Client: The target is an FHA domain-containing protein from Nostocales, possibly just one domain of it. My starting design is a 93-residue helical minibinder.

Target: MNNLILEWQEKPIGRIKTQKICDIDSSKHPGSTRLGRSPDLCDIVFPWDEKISRLHAEIFFNSEQNSFYLRKLPEGRRPAIVDGKIVMDDEAPLREGSKITLAETEIKVVEVFLTLTSAKARRILNVVATWAKAALRNFLFLFRQVDNY

Starting binder: DLEKLLAKGKKLFNDVAEKVGKKAVKALKSGKYEEVDNSDVYKEARKGRKKARKLAKDAPDPEDGKIFEQAFSKTLYSVADEMLEIFDAKAAR

The predicted pose of the binder on its target:
Amino acid sequence: MNNLILEWQEKPIGRIKTQKICDIDSSKHPGSTRLGRSPDLCDIVFPWDEKISRLHAEIFFNSEQNSFYLRKLPEGRRPAIVDGKIVMDDEAPLREGSKITLAETEIKVVEVFLTLTSAKARRILNVVATWAKAALRNFLFLFRQVDNY
Amino acid sequence: DLEKLLAKGKKLFNDVAEKVGKKAVKALKSGKYEEVDNSDVYKEARKGRKKARKLAKDAPDPEDGKIFEQAFSKTLYSVADEMLEIFDAKAAR
Repeated sequence: MNNLILEWQEKPIGRIKTQKICDIDSSKHPGSTRLGRSPDLCDIVFPWDEKISRLHAEIFFNSEQNSFYLRKLPEGRRPAIVDGKIVMDDEAPLREGSKITLAETEIKVVEVFLTLTSAKARRILNVVATWAKAALRNFLFLFRQVDNY
Repeated sequence: DLEKLLAKGKKLFNDVAEKVGKKAVKALKSGKYEEVDNSDVYKEARKGRKKARKLAKDAPDPEDGKIFEQAFSKTLYSVADEMLEIFDAKAAR
């Protein structure tokens, strides 16, 4: 499973929102994550920016390039901007540190996690997973003590 | 070698996971039902990735370093997610 983590500032409060997206699940259109103003059409919604189209852009995983890409959807009238490049009828790769601009809203790609498929990669991931299990046990023990009075 | 990288990685992971957990617990001490800003927790996880990237440069095989950094950071973010889910469940009660 390939993952992308996005970060943006919500308006009007200005809170920083972080959202993880995947290449395979829970989207309103199979194979992509849709961005725009419309909660009915989009998986990530930016209702404060009236210049964002109702269905503006999508992020998808390109298996041939082993990378996430953004393209503007034809329903959107305004371009997307990725790393300073205008995206209208083409697509742009997304990598850690990429900036996506939809109208007046800036979205940052803060992390990209690609599927680890080699036998060595699976062994390393399994070792690291044991560290996570231990860390979560320690957290639950500490959290229970603080929470319990 | 790879074994030495993983040993150093374990120490780093434990250190960073403790910092992530402290951010989650700090909100509980200030008020049991106050909203937790999840970006602070993920910010600590991203700091951990930067440290893992530096450690990965010492890998004898650059490919091992790349695999280690991704495995480390992906797993650390999963730990952060689980910590936030535990806290959100407590706050909802």

Where does it sit?

Consultant: Along a largely hydrophobic target helix, from Lys120 to Asp147, and against neighbouring strands that carry Glu111 and Phe113. All structures and effects on binding here are computed, not measured. Each mutant is compared with the baseline, the best design so far. Mutations are always in the binder, and the residues they touch are the target's.

Client: Tell me whether Asn38Arg affects binding. Asn38, in the second helix, has no steady contact.

Consultant: It seems to: predicted binding improves, making this the baseline. Arg38 only grazes Thr18, so the benefit may be indirect, as binder Tyr42 now packs on target Ile5.

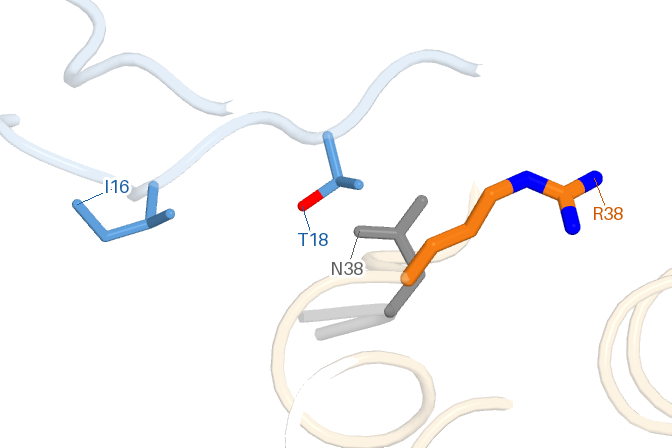
Asn38Arg near target Ile16 and Thr18, with the old side chain gray, the new one orange and target residues blue. Each close-up shows one of several predicted models, with close polar atoms joined by dashes; the text goes by what most predictions agree on, which may be fewer bonds.

Client: Do Lys51Glu, Lys74Gln and Lys90Arg improve complementarity? Lys51 has no steady partner. In the third helix, Lys74 touches Phe113 and hydrogen-bonds to Met1's backbone, and Lys90 salt-bridges Asp147.

Consultant: Yes, modelled binding improves, and all three carry forward. Glu51 stays uninvolved, Gln74 keeps only Phe113, and Arg90 keeps the bridge while adding Phe143. No single mutation can take the credit.

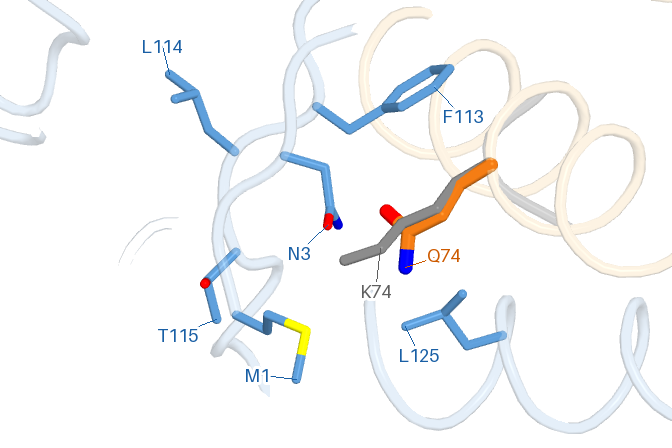
Lys74Gln near target Met1 and Phe113.

Client: Would a Phe13Ser, Glu34Lys and Tyr77Leu mutant be predicted to bind less well? Phe13 packs on Trp131 and Ala132, and Glu34 has no steady contact. Tyr77 lies against Ile5, Phe113 and Glu111, hydrogen-bonding to the last.

Consultant: Yes, far less well, by prediction. No reliable bound arrangement emerges. Removing aromatic rings from both the helix and strand contacts is a plausible cause.

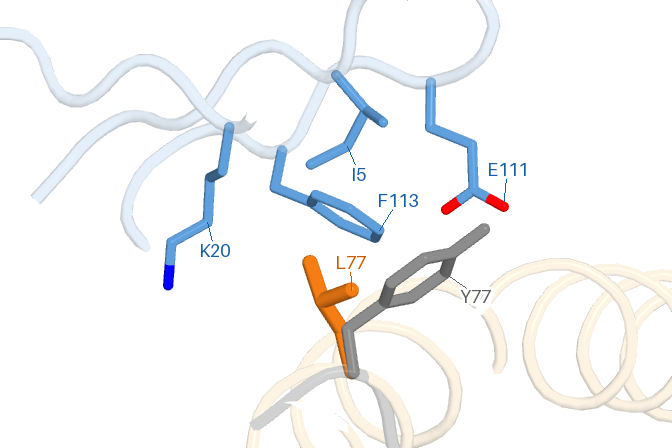
Tyr77Leu near target Ile5, Glu111 and Phe113.

Client: How do Arg46Leu, Arg49Tyr and Met83Tyr affect the thermodynamic favourability of binding? Arg46 brushes Val110 and Glu111, Arg49 salt-bridges Glu96 and Glu111, and Met83 rests on Phe139.

Consultant: The predicted favourability drops sharply. Leu46 packs on Val110, Tyr49 hydrogen-bonds to Glu111, and Tyr83 to Ala135's backbone. But the salt bridges vanish and binder Tyr77 loses Glu111, suggesting that this acidic patch prefers positive partners.

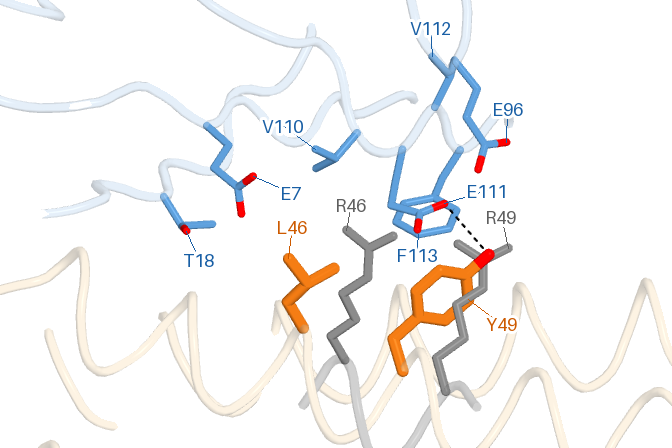
Arg49Tyr and Arg46Leu near target Glu96, Val110 and Glu111.

Client: Tell me whether Leu6Met, Ala24Gly and Ser73Pro matter. The original residues pack on Trp131, Phe139 and Phe113, respectively.

Consultant: They seem to: computed binding weakens. Met6 adds Ile124 and Val127, Gly24 loses Phe139, and Pro73 keeps Phe113. Glycine and proline both tend to destabilise helices, which may outweigh the extra packing.

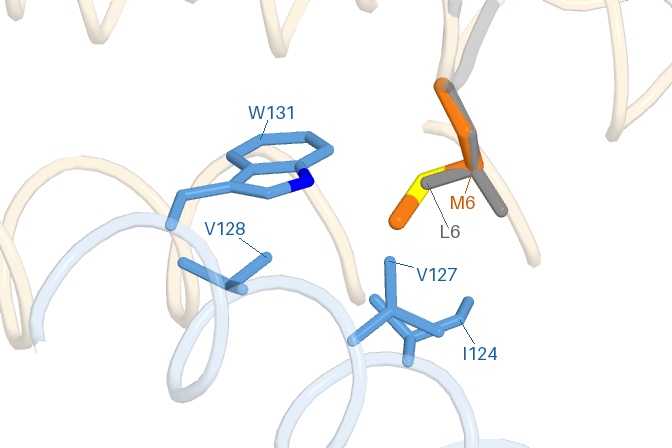
Leu6Met near target Ile124, Val127 and Trp131.

Client: Does Leu28Phe improve complementarity? Leu28, in the first helix, packs on Phe143.

Consultant: No, predicted binding is essentially unchanged, so leucine stays. Phe28 finds no steady partner, hinting that the leucine's contact contributes little.

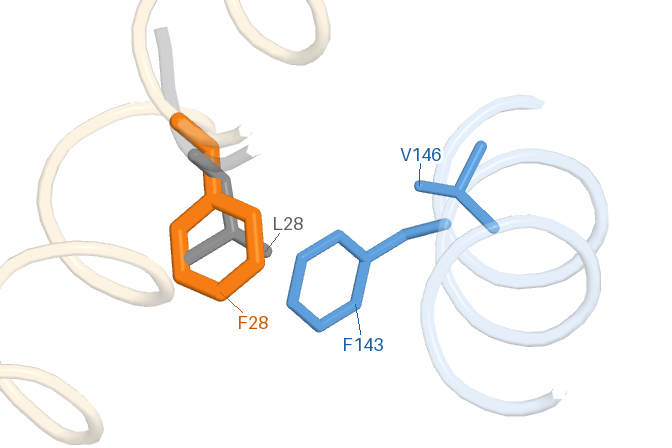
Leu28Phe near target Phe143 and Val146.

Client: Would a mutant with Gly21Ser, Lys43Arg and Val79Phe be expected to bind less well? Gly21 skims Phe139, Lys43 has no steady contact, and Val79 sits on Ala132 and Leu136.

Consultant: No, it is expected to bind better, and all three mutations join the baseline. Phe79 packs on Ala135 and Leu136, while Ser21 and Arg43 make no lasting contact. The ring may fill the space beside the small alanine, and serine may steady the binder's helix, but their effects aren't separated.

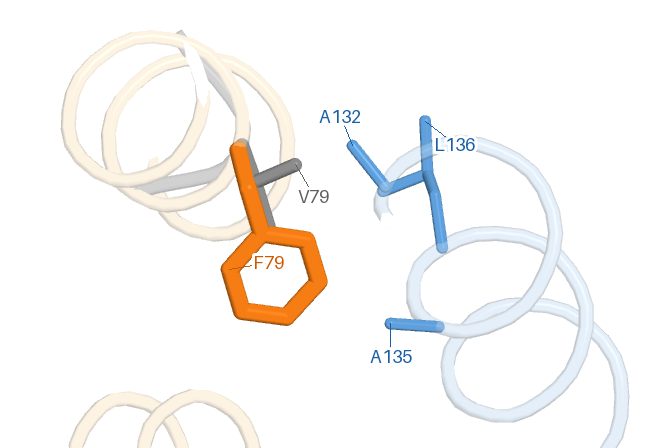
Val79Phe near target Ala132, Ala135 and Leu136.

Client: How is favourability affected by Arg46Met, Gln70Phe and Ala71Ile? Arg46 now salt-bridges Glu7 and touches Val110. Gln70 contacts Phe113 and Leu116 and hydrogen-bonds to Leu114's backbone, while Ala71 meets Leu125.

Consultant: It falls steeply in the prediction. Met46 touches Val110 and Glu111, Phe70 keeps its neighbours, and Ile71 spreads onto Ala121, Ile124 and Val128. The added packing apparently cannot replace the salt bridge and hydrogen bond, and isoleucine may crowd the helices.

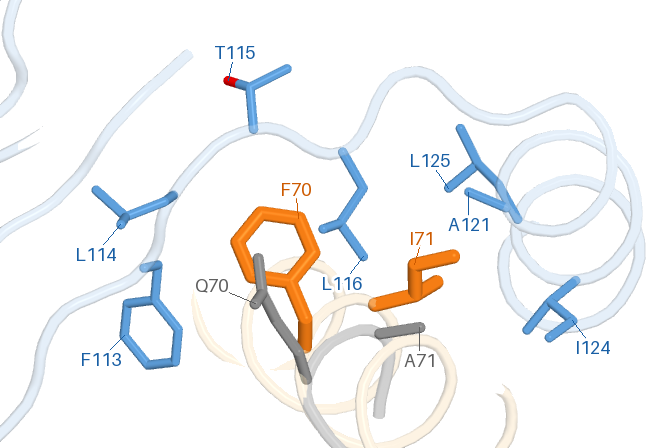
Ala71Ile and Gln70Phe near target Leu114, Leu116 and Leu125.

Client: Tell me whether Arg46Phe alone affects binding, given that arginine's contacts with Glu7 and Val110.

Consultant: It seems to: modelled binding weakens. Phe46 lies against Glu111, and the Glu7 bridge is gone. This isolates the position and suggests that its charge matters, consistent with the leucine and methionine mutants.

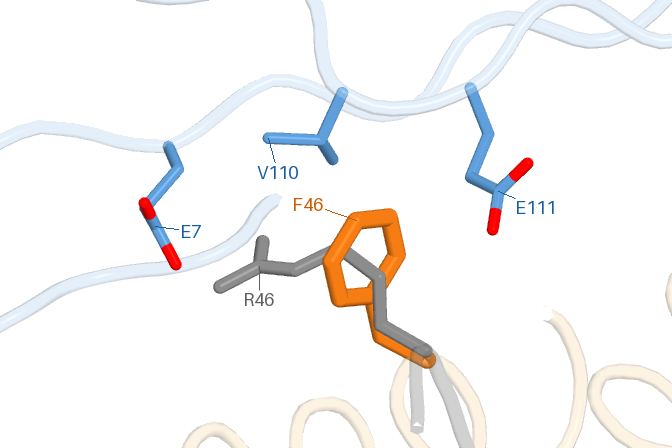
Arg46Phe near target Glu7, Val110 and Glu111.

Client: Do Ala24Lys, Asp61His and Phe72Leu improve complementarity? Ala24 touches Phe139, Asp61 has no steady partner in its loop, and Phe72 grazes Val128 and Trp131.

Consultant: No, predicted binding is about the same, and the baseline stands. Lys24 and His61 have no steady contacts, and Leu72 grazes the same pair. These positions look peripheral.

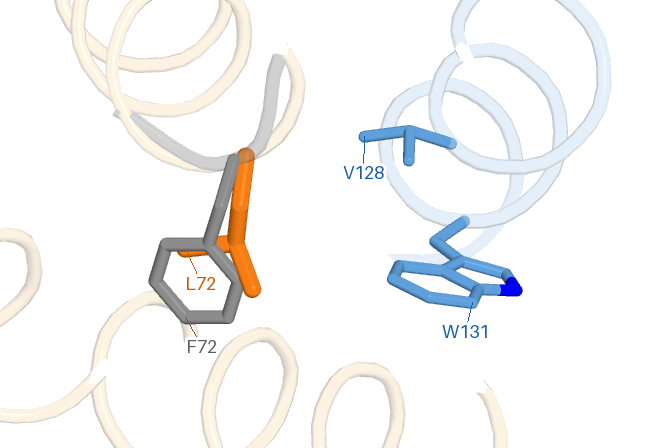
Phe72Leu near target Val128 and Trp131.

Client: Would the Arg90Ile mutant be predicted to bind less well? Arg90 packs on Phe143 and salt-bridges Asp147.

Consultant: No, it is expected to bind about as well, and isn't adopted. Ile90 keeps only Phe143. The bridge seems dispensable, perhaps because binder Arg93 also pairs with Asp147.

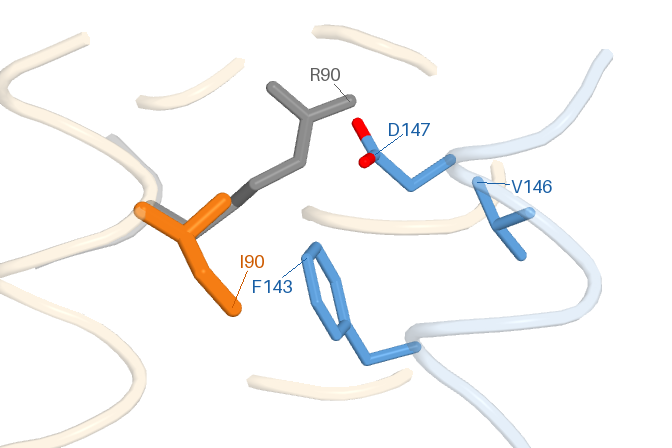
Arg90Ile near target Phe143 and Asp147.

Client: What does Val25Tyr do to favourability? Val25 touches Phe139 and Leu142.

Consultant: The computed favourability hardly moves, so valine stays. Tyr25 retains only Leu142, while binder Ser21 picks up Phe139, possibly compensating.

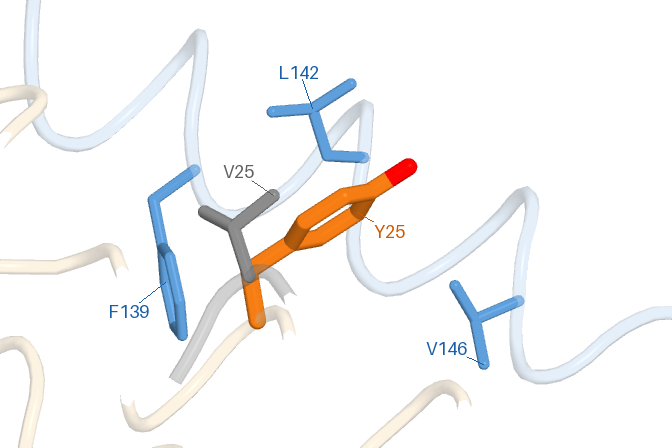
Val25Tyr near target Phe139 and Leu142.

Client: Tell me whether Gly9Tyr, Leu28Tyr and Arg38Leu affect binding. Gly9 brushes Trp131, Leu28 now packs on Phe139 and Phe143, and Arg38 on Thr18.

Consultant: They seem to: predicted binding weakens. Tyr9 packs on Trp131, and Tyr28 reaches Phe143 and Val146 and hydrogen-bonds to Asp147. However, Leu38 loses Thr18, and binder Ser39 and Tyr42 lose packing on the strands, which may cost more than the tyrosines gain.

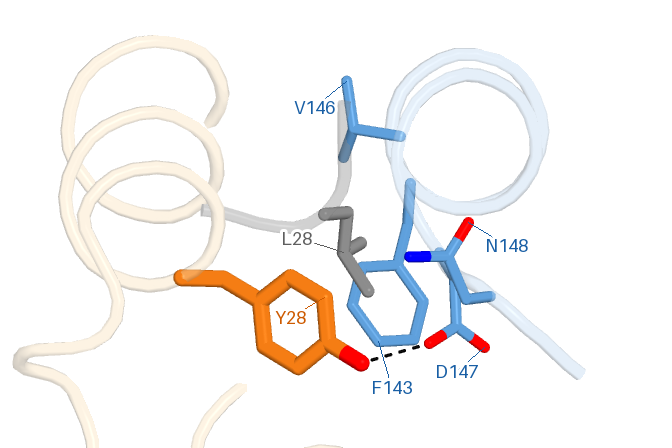
Leu28Tyr near target Phe143, Val146 and Asp147, with the old binder laid onto the new pose.

Client: Do Ser73Ala, Glu82Gln and Arg93Gln improve complementarity? Ser73 touches Phe113, Glu82 touches Leu136, and the terminal Arg93 salt-bridges Asp147.

Consultant: No, modelled binding worsens. Ala73 and Gln82 keep those contacts, but Gln93 loses Asp147. That bridge is one suspect, though binder Arg38 also leaves Thr18.

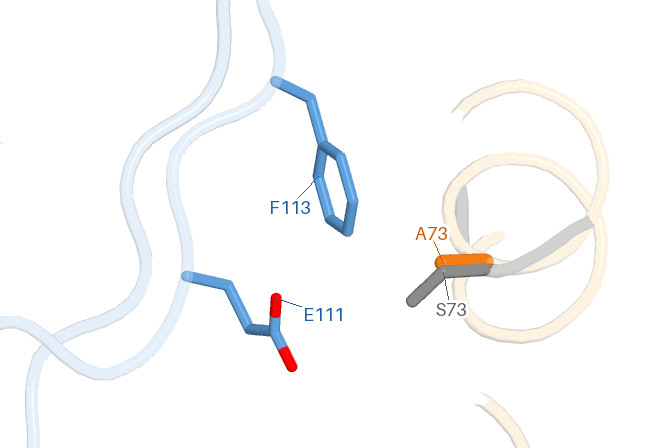
Ser73Ala near target Glu111 and Phe113.

Client: Would a Phe13Trp, Ala71Arg and Arg93Ala mutant be expected to bind less well? Phe13 sits on Trp131 and Ala132, Ala71 on Leu125, and Arg93 pairs with Asp147.

Consultant: Yes, its predicted binding is weaker. Trp13 adds Val128 and a hydrogen bond to Trp131's backbone, Arg71 extends to Leu116 and Ile124, and Ala93 loses its partner. A bulky, charged residue among hydrophobic ones could be costly, as could the missing bridge.

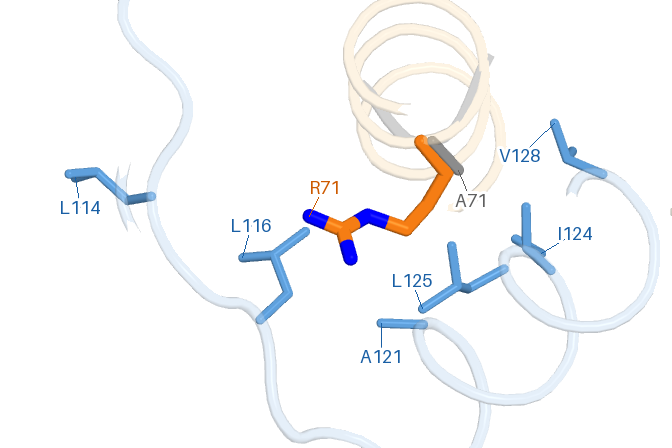
Ala71Arg near target Leu116, Ile124 and Leu125.

Client: How is favourability affected by Tyr77Glu, Asp81Asn and Phe87Leu? Tyr77 engages Ile5, Glu111 and Phe113, Asp81 salt-bridges Lys20, and Phe87 skims Phe139.

Consultant: The prediction is a large drop. Glu77 takes over Lys20 and keeps Phe113, but loses Ile5 and Glu111. Asn81 and Leu87 have no steady contacts. As with leucine at 77, losing the tyrosine's ring and hydroxyl is a likely contributor.

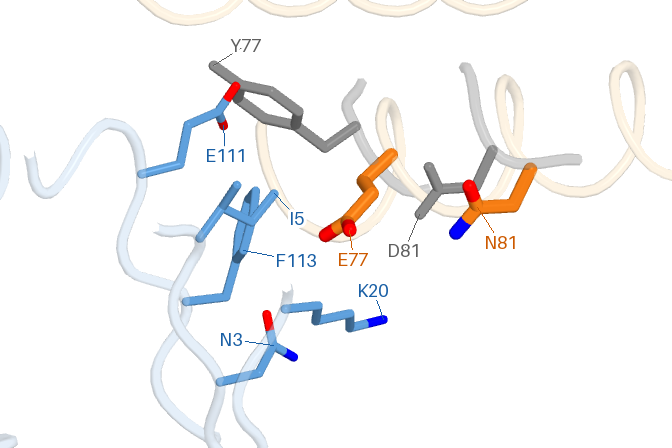
Tyr77Glu and Asp81Asn near target Lys20, Glu111 and Phe113.

Client: Tell me whether Arg90Tyr affects binding, with the arginine contacting Phe143 and Asp147.

Consultant: It doesn't appear to in the prediction, so arginine stays. Like isoleucine, Tyr90 holds only Phe143, which seems to suffice.

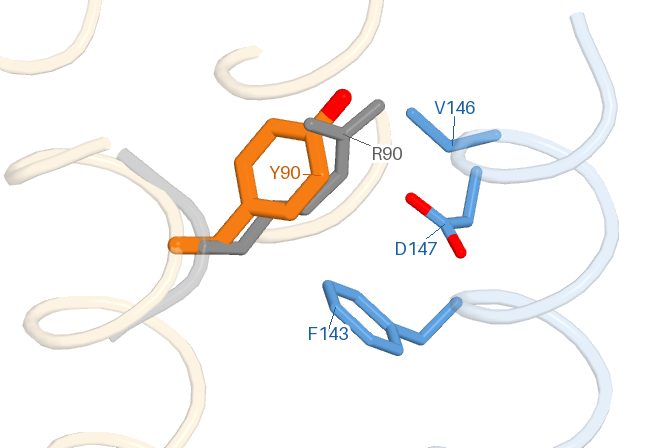
Arg90Tyr near target Phe143 and Asp147.

Client: Which design comes out best?

Consultant: The one carrying Gly21Ser, Asn38Arg, Lys43Arg, Lys51Glu, Lys74Gln, Val79Phe and Lys90Arg. It is predicted to bind far better than the start, with a confidently modelled interface.

Final binder: DLEKLLAKGKKLFNDVAEKVSKKAVKALKSGKYEEVDRSDVYREARKGRKEARKLAKDAPDPEDGKIFEQAFSQTLYSFADEMLEIFDARAAR

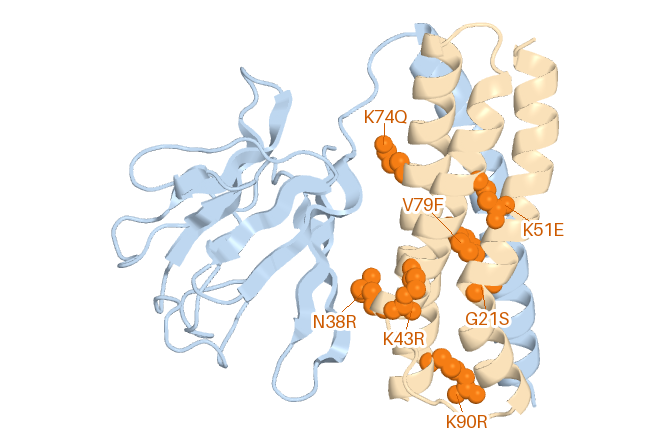
The final complex, with the target pale blue, the binder pale orange and side chains that differ from the start as orange spheres.

Client: What does this target want from a binder?

Consultant: The predictions favour hydrophobic cover along its helix, supplied here by binder Phe13, Ile67, Phe79, Met83 and Ile86, with a small residue at 71. Around its strands, they favour arginines at binder positions 46 and 49 facing glutamates, and arginine at 38. Binder Tyr77 supplies a ring and hydroxyl, Gln70 a hydrogen bond to the target's backbone, and Asp81 a partner for target Lys20. Binder Arg93 seems worth keeping opposite target Asp147, while positions 25, 28 and 90 tolerate the single substitutions tried.

The predictions argue against trading those polar contacts for hydrophobic bulk, removing the rings at 13 and 77, or adding proline or glycine to the helices. Of these preferences, only the arginines at 38 and 46 rest on single mutations; the others are inferred from combined mutants or from contacts alone.